# Shaping a nanobody against an HxlR-like helix-turn-helix protein

Target sequence: MSNSTDSEIIPRFPPDRCGLALAAGVLGDKWVLMIIRQLFYGVARFEDIRAEIGVPKSVLSARLSSLIEQGIVAKRPYKPEGGRTRYEYLLSRTGFDLAMSLLALLEWGNRHLDLAGAPIGPVRRSDRAKLRVALLDEEGSEVALQDIRLADLSK

Starting nanobody (VHH) sequence: QVQLVESGGGLVQAGGSLRLSCAASGRTDSIYSVGWFRQAPGKEREIVGAIVWYIDYTYYADSVRGRVTISRDYAQNTVYLQMNSLKPEDTAVYYCAAARRNIWFQGLDASEFDYWGQGTQVTVSS

The two are predicted to dock like this:
């Protein structure tokens, strides 16, 4: 990791200048990842989310409140026929932008963790071609991991 | 609930352009995304493209990519489908549809959409 200068010592960025360190404060709870996963699948109602991931009610409530406060999740009212106003939970733009990160994590999990069945992964809608996450330069050419490093982008 | 009304269909020459409108009314605060679908005679309804209602994230089917643009007007609660370089194969009834939930990861099947307009005919002559 790099500081603001290149040196003989492998540099480190302070946590508050590192997007990954900041993301850990948001996503570093398995319930948060599972909630966001359910929202990407279109599960929007509290009881349905709770049932799908098996989380205690108080934990789900606290995690959803935190995600709303952070601007990742939005709360939308709906009124069932003849019933009281209830709420649905939706991804905000900030939340939706996690899609690429979740796909990268899905690839890692498919490769390194035990799956009960065949892996699930992204395909192109038009022809079902299998897709993968890659690093691209400005010309759209893939860059291998052995050829990258982290750097202070202000330079 | 949500009512959707399409307009702007008609007869157009091949190579021409057409702009469809989908006016939303009622509980429009319940809409997550709007999709445009089309159905030619004897064929299944297929997606043309979609837009997430409150952010500018769009998807287009390969058969129309580069020839269509979806946009929205918040003040008028209206979604537009601009179609250019029209071909006879684009002849169909065009429908707008609205979904209440995020369905982007699971595909954009017609069955995932909760509200539908009545449709507007587009006919492209050769």
């Amino acid at each position: 990791m790099s500081n603001s200068t290149d040196s003989e010592i492998i540099p480190r960025f302070p946590p508050d200048r590192c997007g990954l360190a900041l993301a850990a404060g948001v996503l570093g709870d398995k319930w948060v990842l599972m909630i966001i996963r359910q929202l990407f699948y279109g599960v929007a109602r509290f009881e349905d989310i709770r049932a799908e991931i098996g989380v205690p009610k108080s934990v789900l409530s606290a995690r959803l409140s935190s995600l709303i406060e952070q601007g990742i999740v939005a709360k939308r009212p709906y009124k069932p026929e003849g019933g009281r106003t209830r709420y649905e939970y939706l991804l905000s733009r900030t939340g939706f932008d996690l899609a690429m990160s979740l796909l990268a994590l899905l690839e890692w999990g498919n490769r390194h963790l035990d799956l009960a069945g065949a892996p699930i992964g992204p395909v192109r809608r038009s022809d079902r071609a299998k897709l993968r996450v890659a690093l691209l330069d400005e010309e759209g050419s893939e860059v291998a991991l052995q050829d990258i490093r982290l750097a202070d982008l202000s330079k | 609930q949500v009512q959707l009304v399409e307009s702007g269909g008609g007869l157009v020459q091949a190579g021409g352009s057409l702009r469809l409108s989908c006016a939303a009314s009622g509980r429009t605060d319940s809409i997550y995304s709007v999709g445009w679908f089309r159905q030619a005679p004897g064929k299944e309804r297929e997606i043309v493209g979609a837009i997430v209602w409150y952010i500018d994230y769009t998807y287009y089917a390969d058969s129309v990519r580069g020839r269509v643009t979806i946009s929205r007007d918040y003040a008028q609660n209206t979604v537009y489908l601009q179609m250019n370089s029209l071909k006879p194969e684009d002849t169909a009834v065009y429908y707008c549809a609205a979904a209440r939930r995020n369905i982007w990861f699971q595909g954009l099947d017609a069955s995932e959409f909760d509200y539908w307009g009545q449709g507007t005919q587009v006919t492209v002559s050769s």

The target is an HxlR-like helix-turn-helix protein from Roseobacteraceae, or possibly one domain of it. The site spans target helices (L39, F40, Y41, R93, F96, A99), strands (R76, P77, E88, L90, L91) and loops (G42, R45, S92, I120, R125, S126). Numbering runs sequentially along each chain and follows no antibody scheme.

All structures here are computed, so every effect on binding is a prediction and not a measurement. The starting nanobody has no reliable modelled position on the target.

## The binder's CDR3 and CDR2 loops

Q: What does Q106W do in CDR3, where the starting glutamine has no contacts that can be assigned?

A: The modelled interaction gets stronger, and Q106W is kept. The tryptophan lies against target Y41 and hydrogen-bonds to its backbone. An indole offers both a broad face and an NH donor, which may give the loop an anchor.

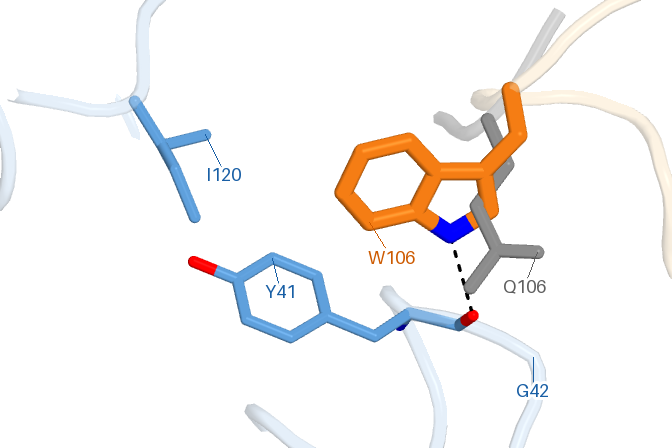
Q106W is shown near target Y41, G42 and I120, with the old side chain gray, the new one orange and target residues blue. Here and below, any dashes link polar atoms that lie close in one sampled model; the description keeps to bonds found in a majority of the models.

Q: Binder I55 rests against target R93 and F96, and binder L108 against target R125. What happens with I55S+L108I?

A: Predicted binding is much weaker than for the best design so far, and both mutations are dropped. The variant has no dependable pose. Serine probably gives up useful nonpolar packing, but the altered branching at 108 could also be responsible.

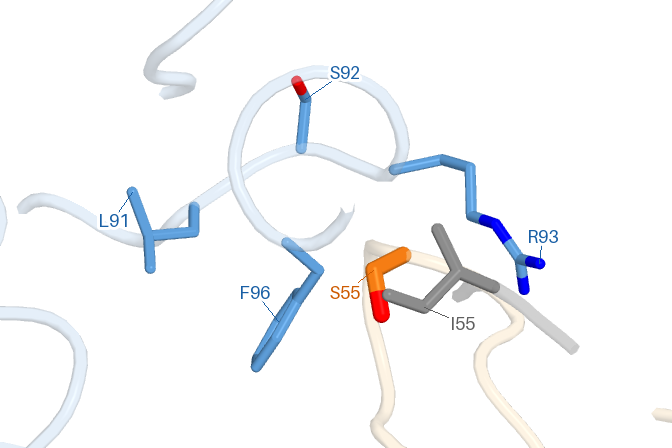
I55S is shown with target L91, S92, R93 and F96.

Q: Binder D56 forms a salt bridge with target R93. How does D56L fare?

A: The modelled interaction weakens sharply, so D56 stays. No clear docking arrangement remains. Leucine has a similar shape but no charge, which suggests that pairing with the arginine matters.

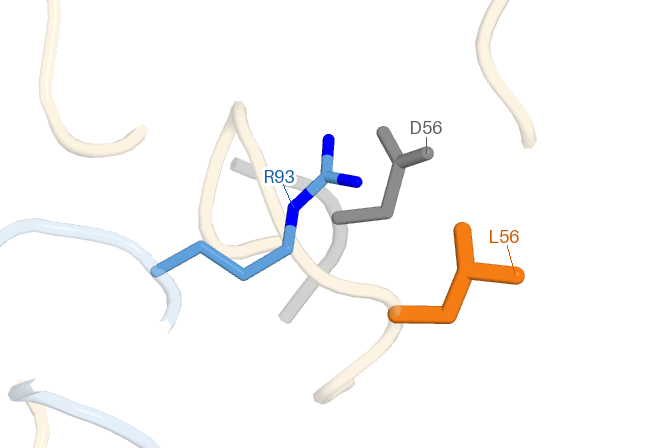
D56L is shown beside target R93.

Q: Binder Y57 lies against target F96 and D97, hydrogen-bonding to the latter's side chain and backbone. What follows from Y57E?

A: Computed binding becomes far weaker, and the variant is set aside. Its placement is uncertain. In this sequence background, glutamate apparently cannot make up for the tyrosine's contacts, and its charge may sit poorly near target D97.

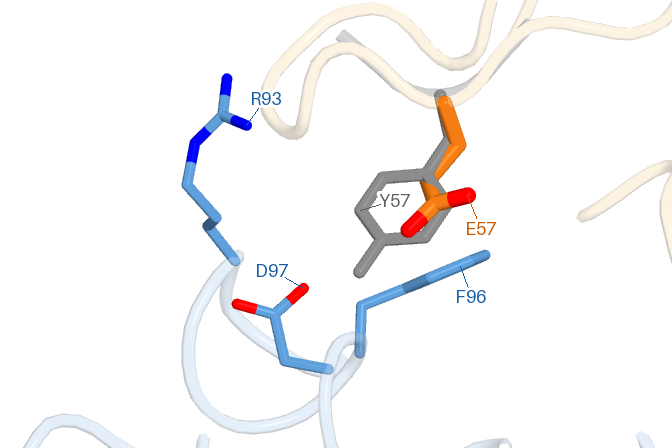
Y57E, laid onto the earlier design's pose, is shown with target R93, F96 and D97.

Q: D56W+G107A replaces the aspartate paired with target R93 and a glycine that grazes target R125. What is the effect?

A: The pair makes the modelled interaction much weaker, and neither mutation is retained. The nanobody has no convincing pose. Losing the salt bridge would fit the D56L result, although the alanine may carry its own cost.

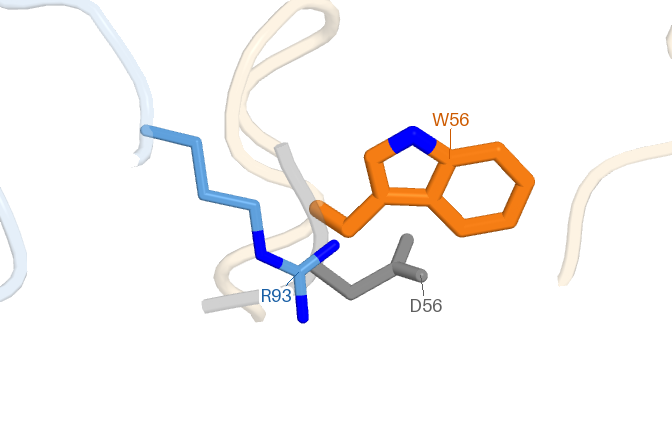
D56W is shown next to target R93.

## Around target F40 and F96

Q: Binder F105 in CDR3 sits against target F40, F96 and A99. What does F105W change?

A: The modelled interaction strengthens, and F105W joins Q106W in the best design so far. Tryptophan touches the same residues, while binder Y57 gains contact with target R93. The larger ring probably fills this nonpolar patch between helices more fully.

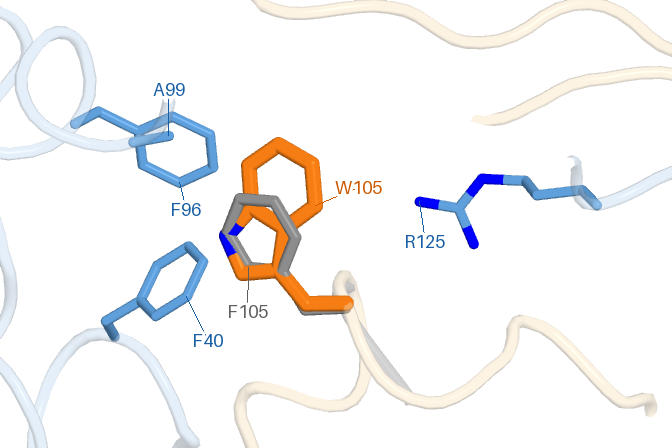
F105W is shown among target F40, F96, A99 and R125.

Q: Binder I103, also in CDR3, makes no lasting contact with the target. How does I103S turn out?

A: Predicted binding gets stronger, and I103S is carried forward. Serine makes no lasting contact either, though binder Y54 now leans on target L91. Direct contacts at 103 do not explain the gain; a small polar residue may better suit the loop's shape or exposure to water.

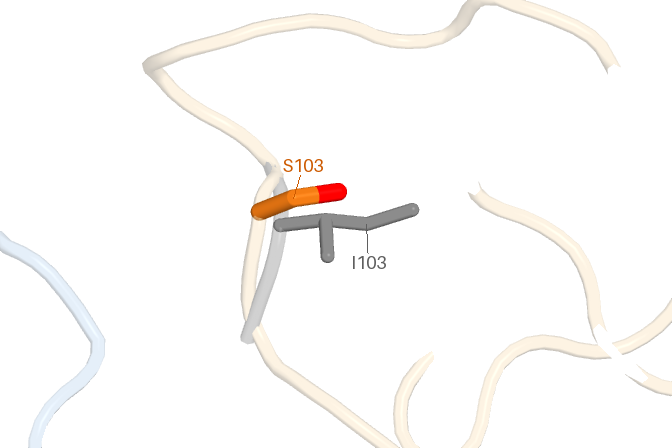
I103S is shown with no target residue near enough to draw.

Q: Binder W104 touches target F96, and its backbone hydrogen-bonds to target R125. What comes of W104Q?

A: A much weaker modelled interaction results, so W104 remains. The variant cannot be placed reliably. Glutamine could in principle make the same backbone bond, so the loss points to the indole's packing or its support of the loop.

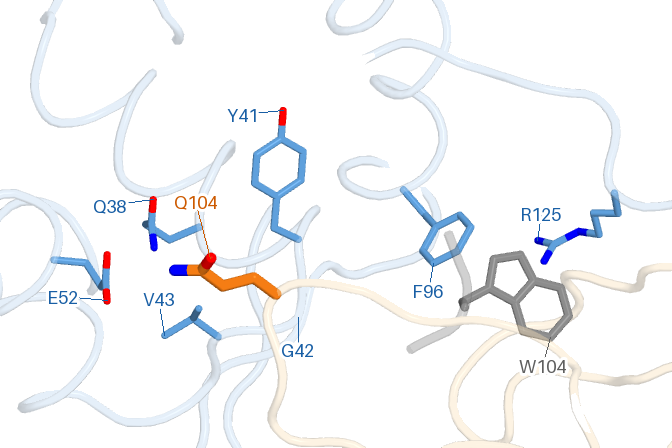
W104Q, laid onto the earlier design's pose, is shown with target residues including Y41, F96 and R125.

Q: In the best design so far, binder Y57 in CDR2 contacts just target F96. What does Y57H do?

A: The modelled interaction is essentially unchanged, and the mutation is not adopted. Histidine also rests on target F96, while binder W104 loses its contact there. A smaller ring seems an adequate substitute at this stage.

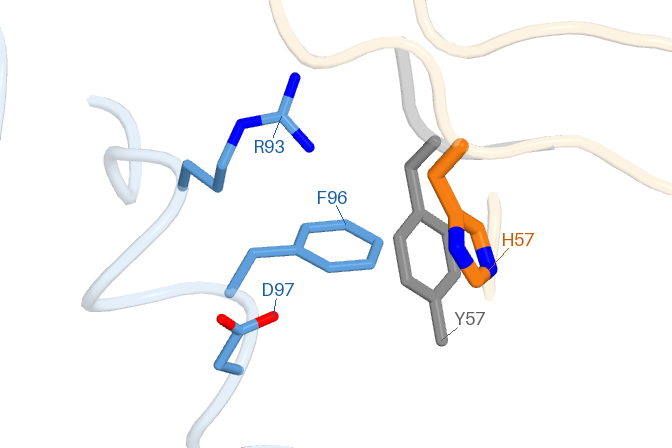
Y57H is shown with target R93, F96 and D97.

## The target's strands and adjoining helices

Q: Binder R100 in CDR3 only brushes target R76. What is the result of R100P?

A: Computed binding holds about level, and R100 stays. The proline's backbone hydrogen-bonds to target R76. That such different residues perform alike suggests the arginine side chain brings little net benefit.

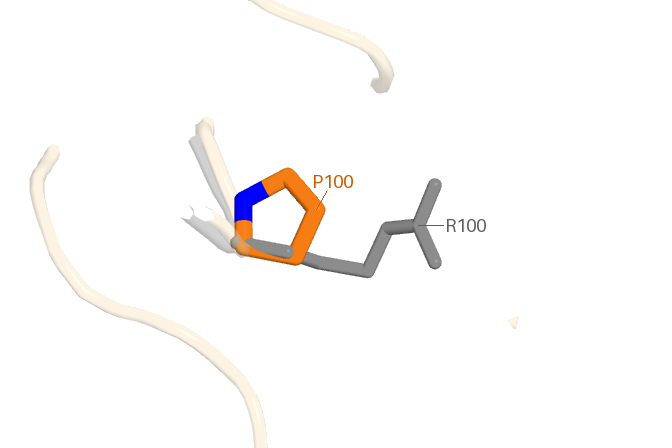
R100P is shown without target residues, as none is close enough to draw.

Q: Binder Y57 contacts target F96, while binder N102 touches target G42 and hydrogen-bonds to the backbone of target L39. How does Y57E+N102A compare?

A: The modelled interaction gets far weaker, and the variant is discarded. No trustworthy pose emerges. Alanine cannot supply asparagine's side-chain hydrogen bond, a plausible cost, but its effect cannot be separated from that of Y57E.

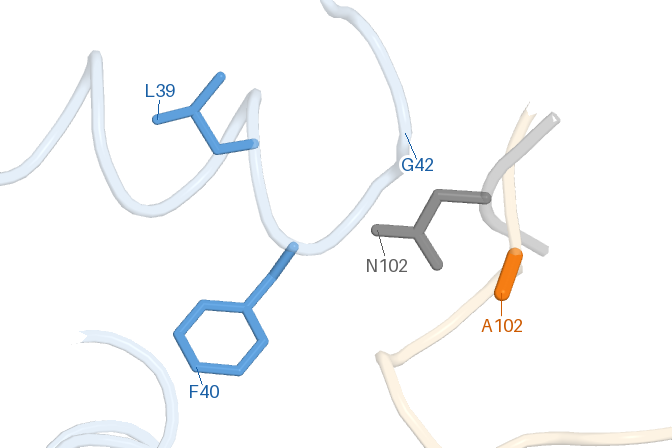
N102A is shown near target L39, F40 and G42.

Q: Binder Y54 in CDR2 covers target L90 and L91 and hydrogen-bonds to the L91 backbone; binder L108 lies against target R125. What happens with Y54I+L108E?

A: Predicted binding falls steeply, and neither mutation is kept. The binding geometry is unresolved. Isoleucine has no polar group to offer the strand, and glutamate replaces a nonpolar contact with a charge, so either or both could be at fault.

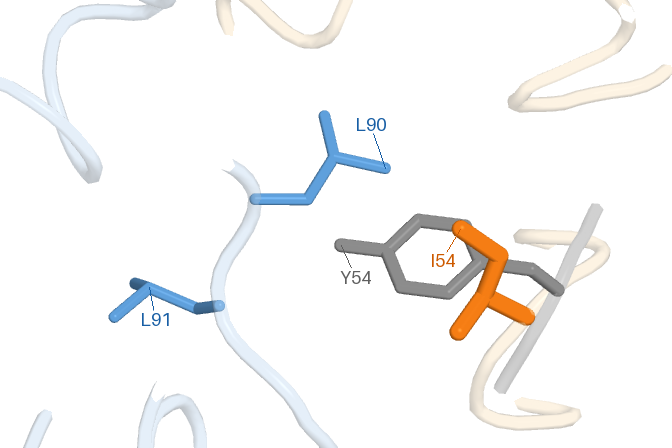
Y54I is shown beside target L90 and L91.

Q: Y54H+Y57E replaces the binder tyrosine on target L90 and L91 and the one on target F96. Where does that lead?

A: The modelled interaction gets stronger, and both mutations enter the best design so far. Binder H54 keeps the contact with target L90 and the bond to the L91 backbone. Binder E57 forms a salt bridge with target R93 while still touching F96. Elsewhere, binder I55 gains contact with target S92, binder D29 loses its backbone bond to target R76, and binder W105 parts from target A99.

Y57E was present in two variants with far weaker predicted binding, so context evidently matters. Perhaps the smaller histidine lets CDR2 settle where the glutamate can reach the arginine. Y54H is not tested alone, so the credit belongs to the pair.

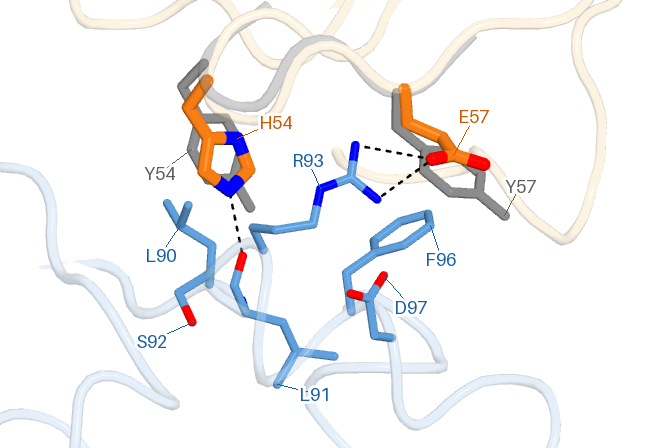
Y54H+Y57E is shown with target L90, L91, S92, R93, F96 and D97.

## The target loop around R125

Q: Binder Y59 rests on target R125, and binder W106 contacts target Y41 and I120 while bonding to the Y41 backbone. What does Y59Q+W106N bring?

A: It leaves the modelled interaction much weaker and is rejected. Binder Q59 has no persistent contact, and N106 merely skims target Y41 and R125. Binder N102 loses target G42, and binder W105 loses target F96. Binder D62 gains contact with target R124 and S126, while binder R101 approaches the like charge of target R45. Removing both aromatic side chains probably loosens the wider interface, though their shares are unknown.

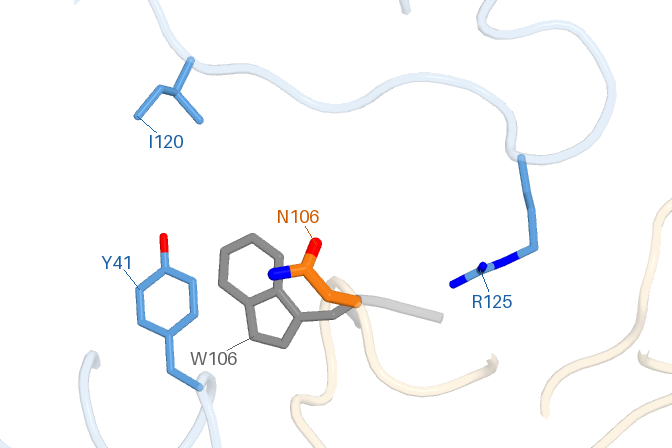
W106N is shown with target Y41, I120 and R125.

Q: Binder G107 now has no consistent target contact. What is the effect of G107R?

A: The modelled interaction gets weaker, so glycine stays. Arginine finds no steady partner; binder W105 regains target A99, but binder W106 loses target I120. A side chain here may shift the neighbouring tryptophans.

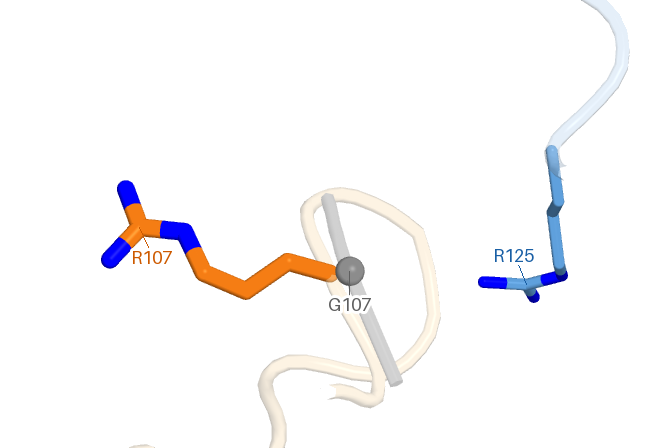
G107R is shown near target R125.

Q: How does G107L fare at that same glycine, which lacks a regular target partner?

A: Predicted binding is far weaker, and the mutation is left out. The variant has no well-defined pose. Since charged and nonpolar replacements both lose ground, the loop probably depends on glycine's small size or backbone freedom.

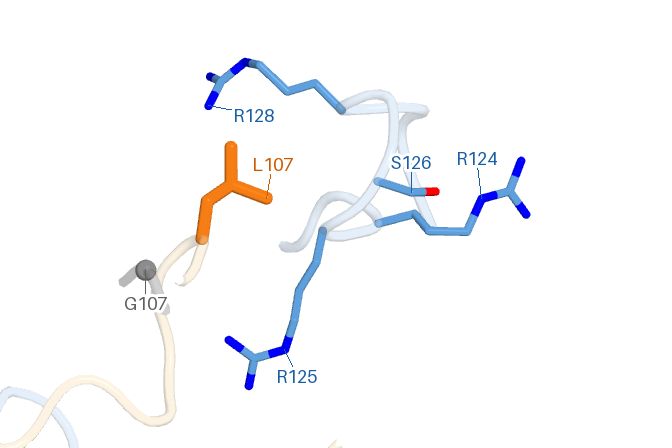
G107L is shown with target R124, R125, S126 and R128.

## The whole interface

The best design overall carries Y54H+Y57E+I103S+F105W+Q106W. Its modelled interaction is far stronger than that of the starting nanobody, and its interface is predicted with confidence.

Final sequence: QVQLVESGGGLVQAGGSLRLSCAASGRTDSIYSVGWFRQAPGKEREIVGAIVWHIDETYYADSVRGRVTISRDYAQNTVYLQMNSLKPEDTAVYYCAAARRNSWWWGLDASEFDYWGQGTQVTVSS

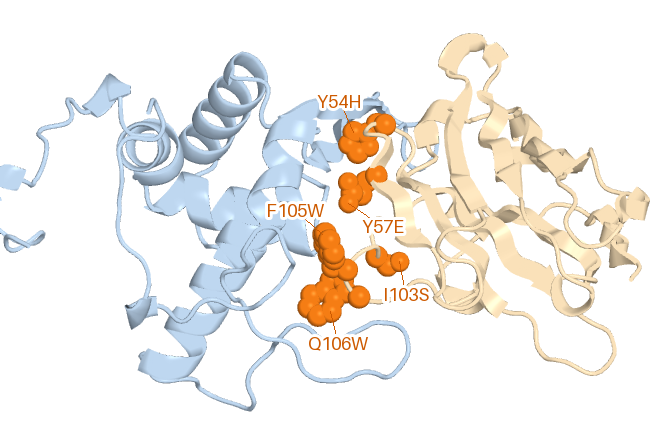
The final complex is shown with the target pale blue, the binder pale orange and the side chains that differ from the start as orange spheres.

In CDR3, the predictions favor large aromatics: binder W104 on target F96, W105 on target F40 and F96, and W106 on target Y41 and I120. Beside them, they prefer serine to isoleucine at binder position 103, and glycine at 107.

In CDR2, they favor an acidic residue at 56 near target R93. They also favor H54, a ring that hydrogen-bonds to the target L91 backbone, together with E57, which pairs with target R93.

Binder I55, Y59, N102 and L108 all make contacts and look worth preserving, although each is changed only alongside another mutation. Binder S30 and I31 bond to target R76 through their backbones, and binder D62 to target S126, but these are untested. Binder R100 appears tolerant, perhaps because its salt bridge with target E88 is offset by nearby target R45 and R76.

The predictions argue against replacing the binder's interface tryptophans with smaller polar residues, removing the charge at 56, adding bulk at 107, or introducing E57 without the accompanying histidine at 54.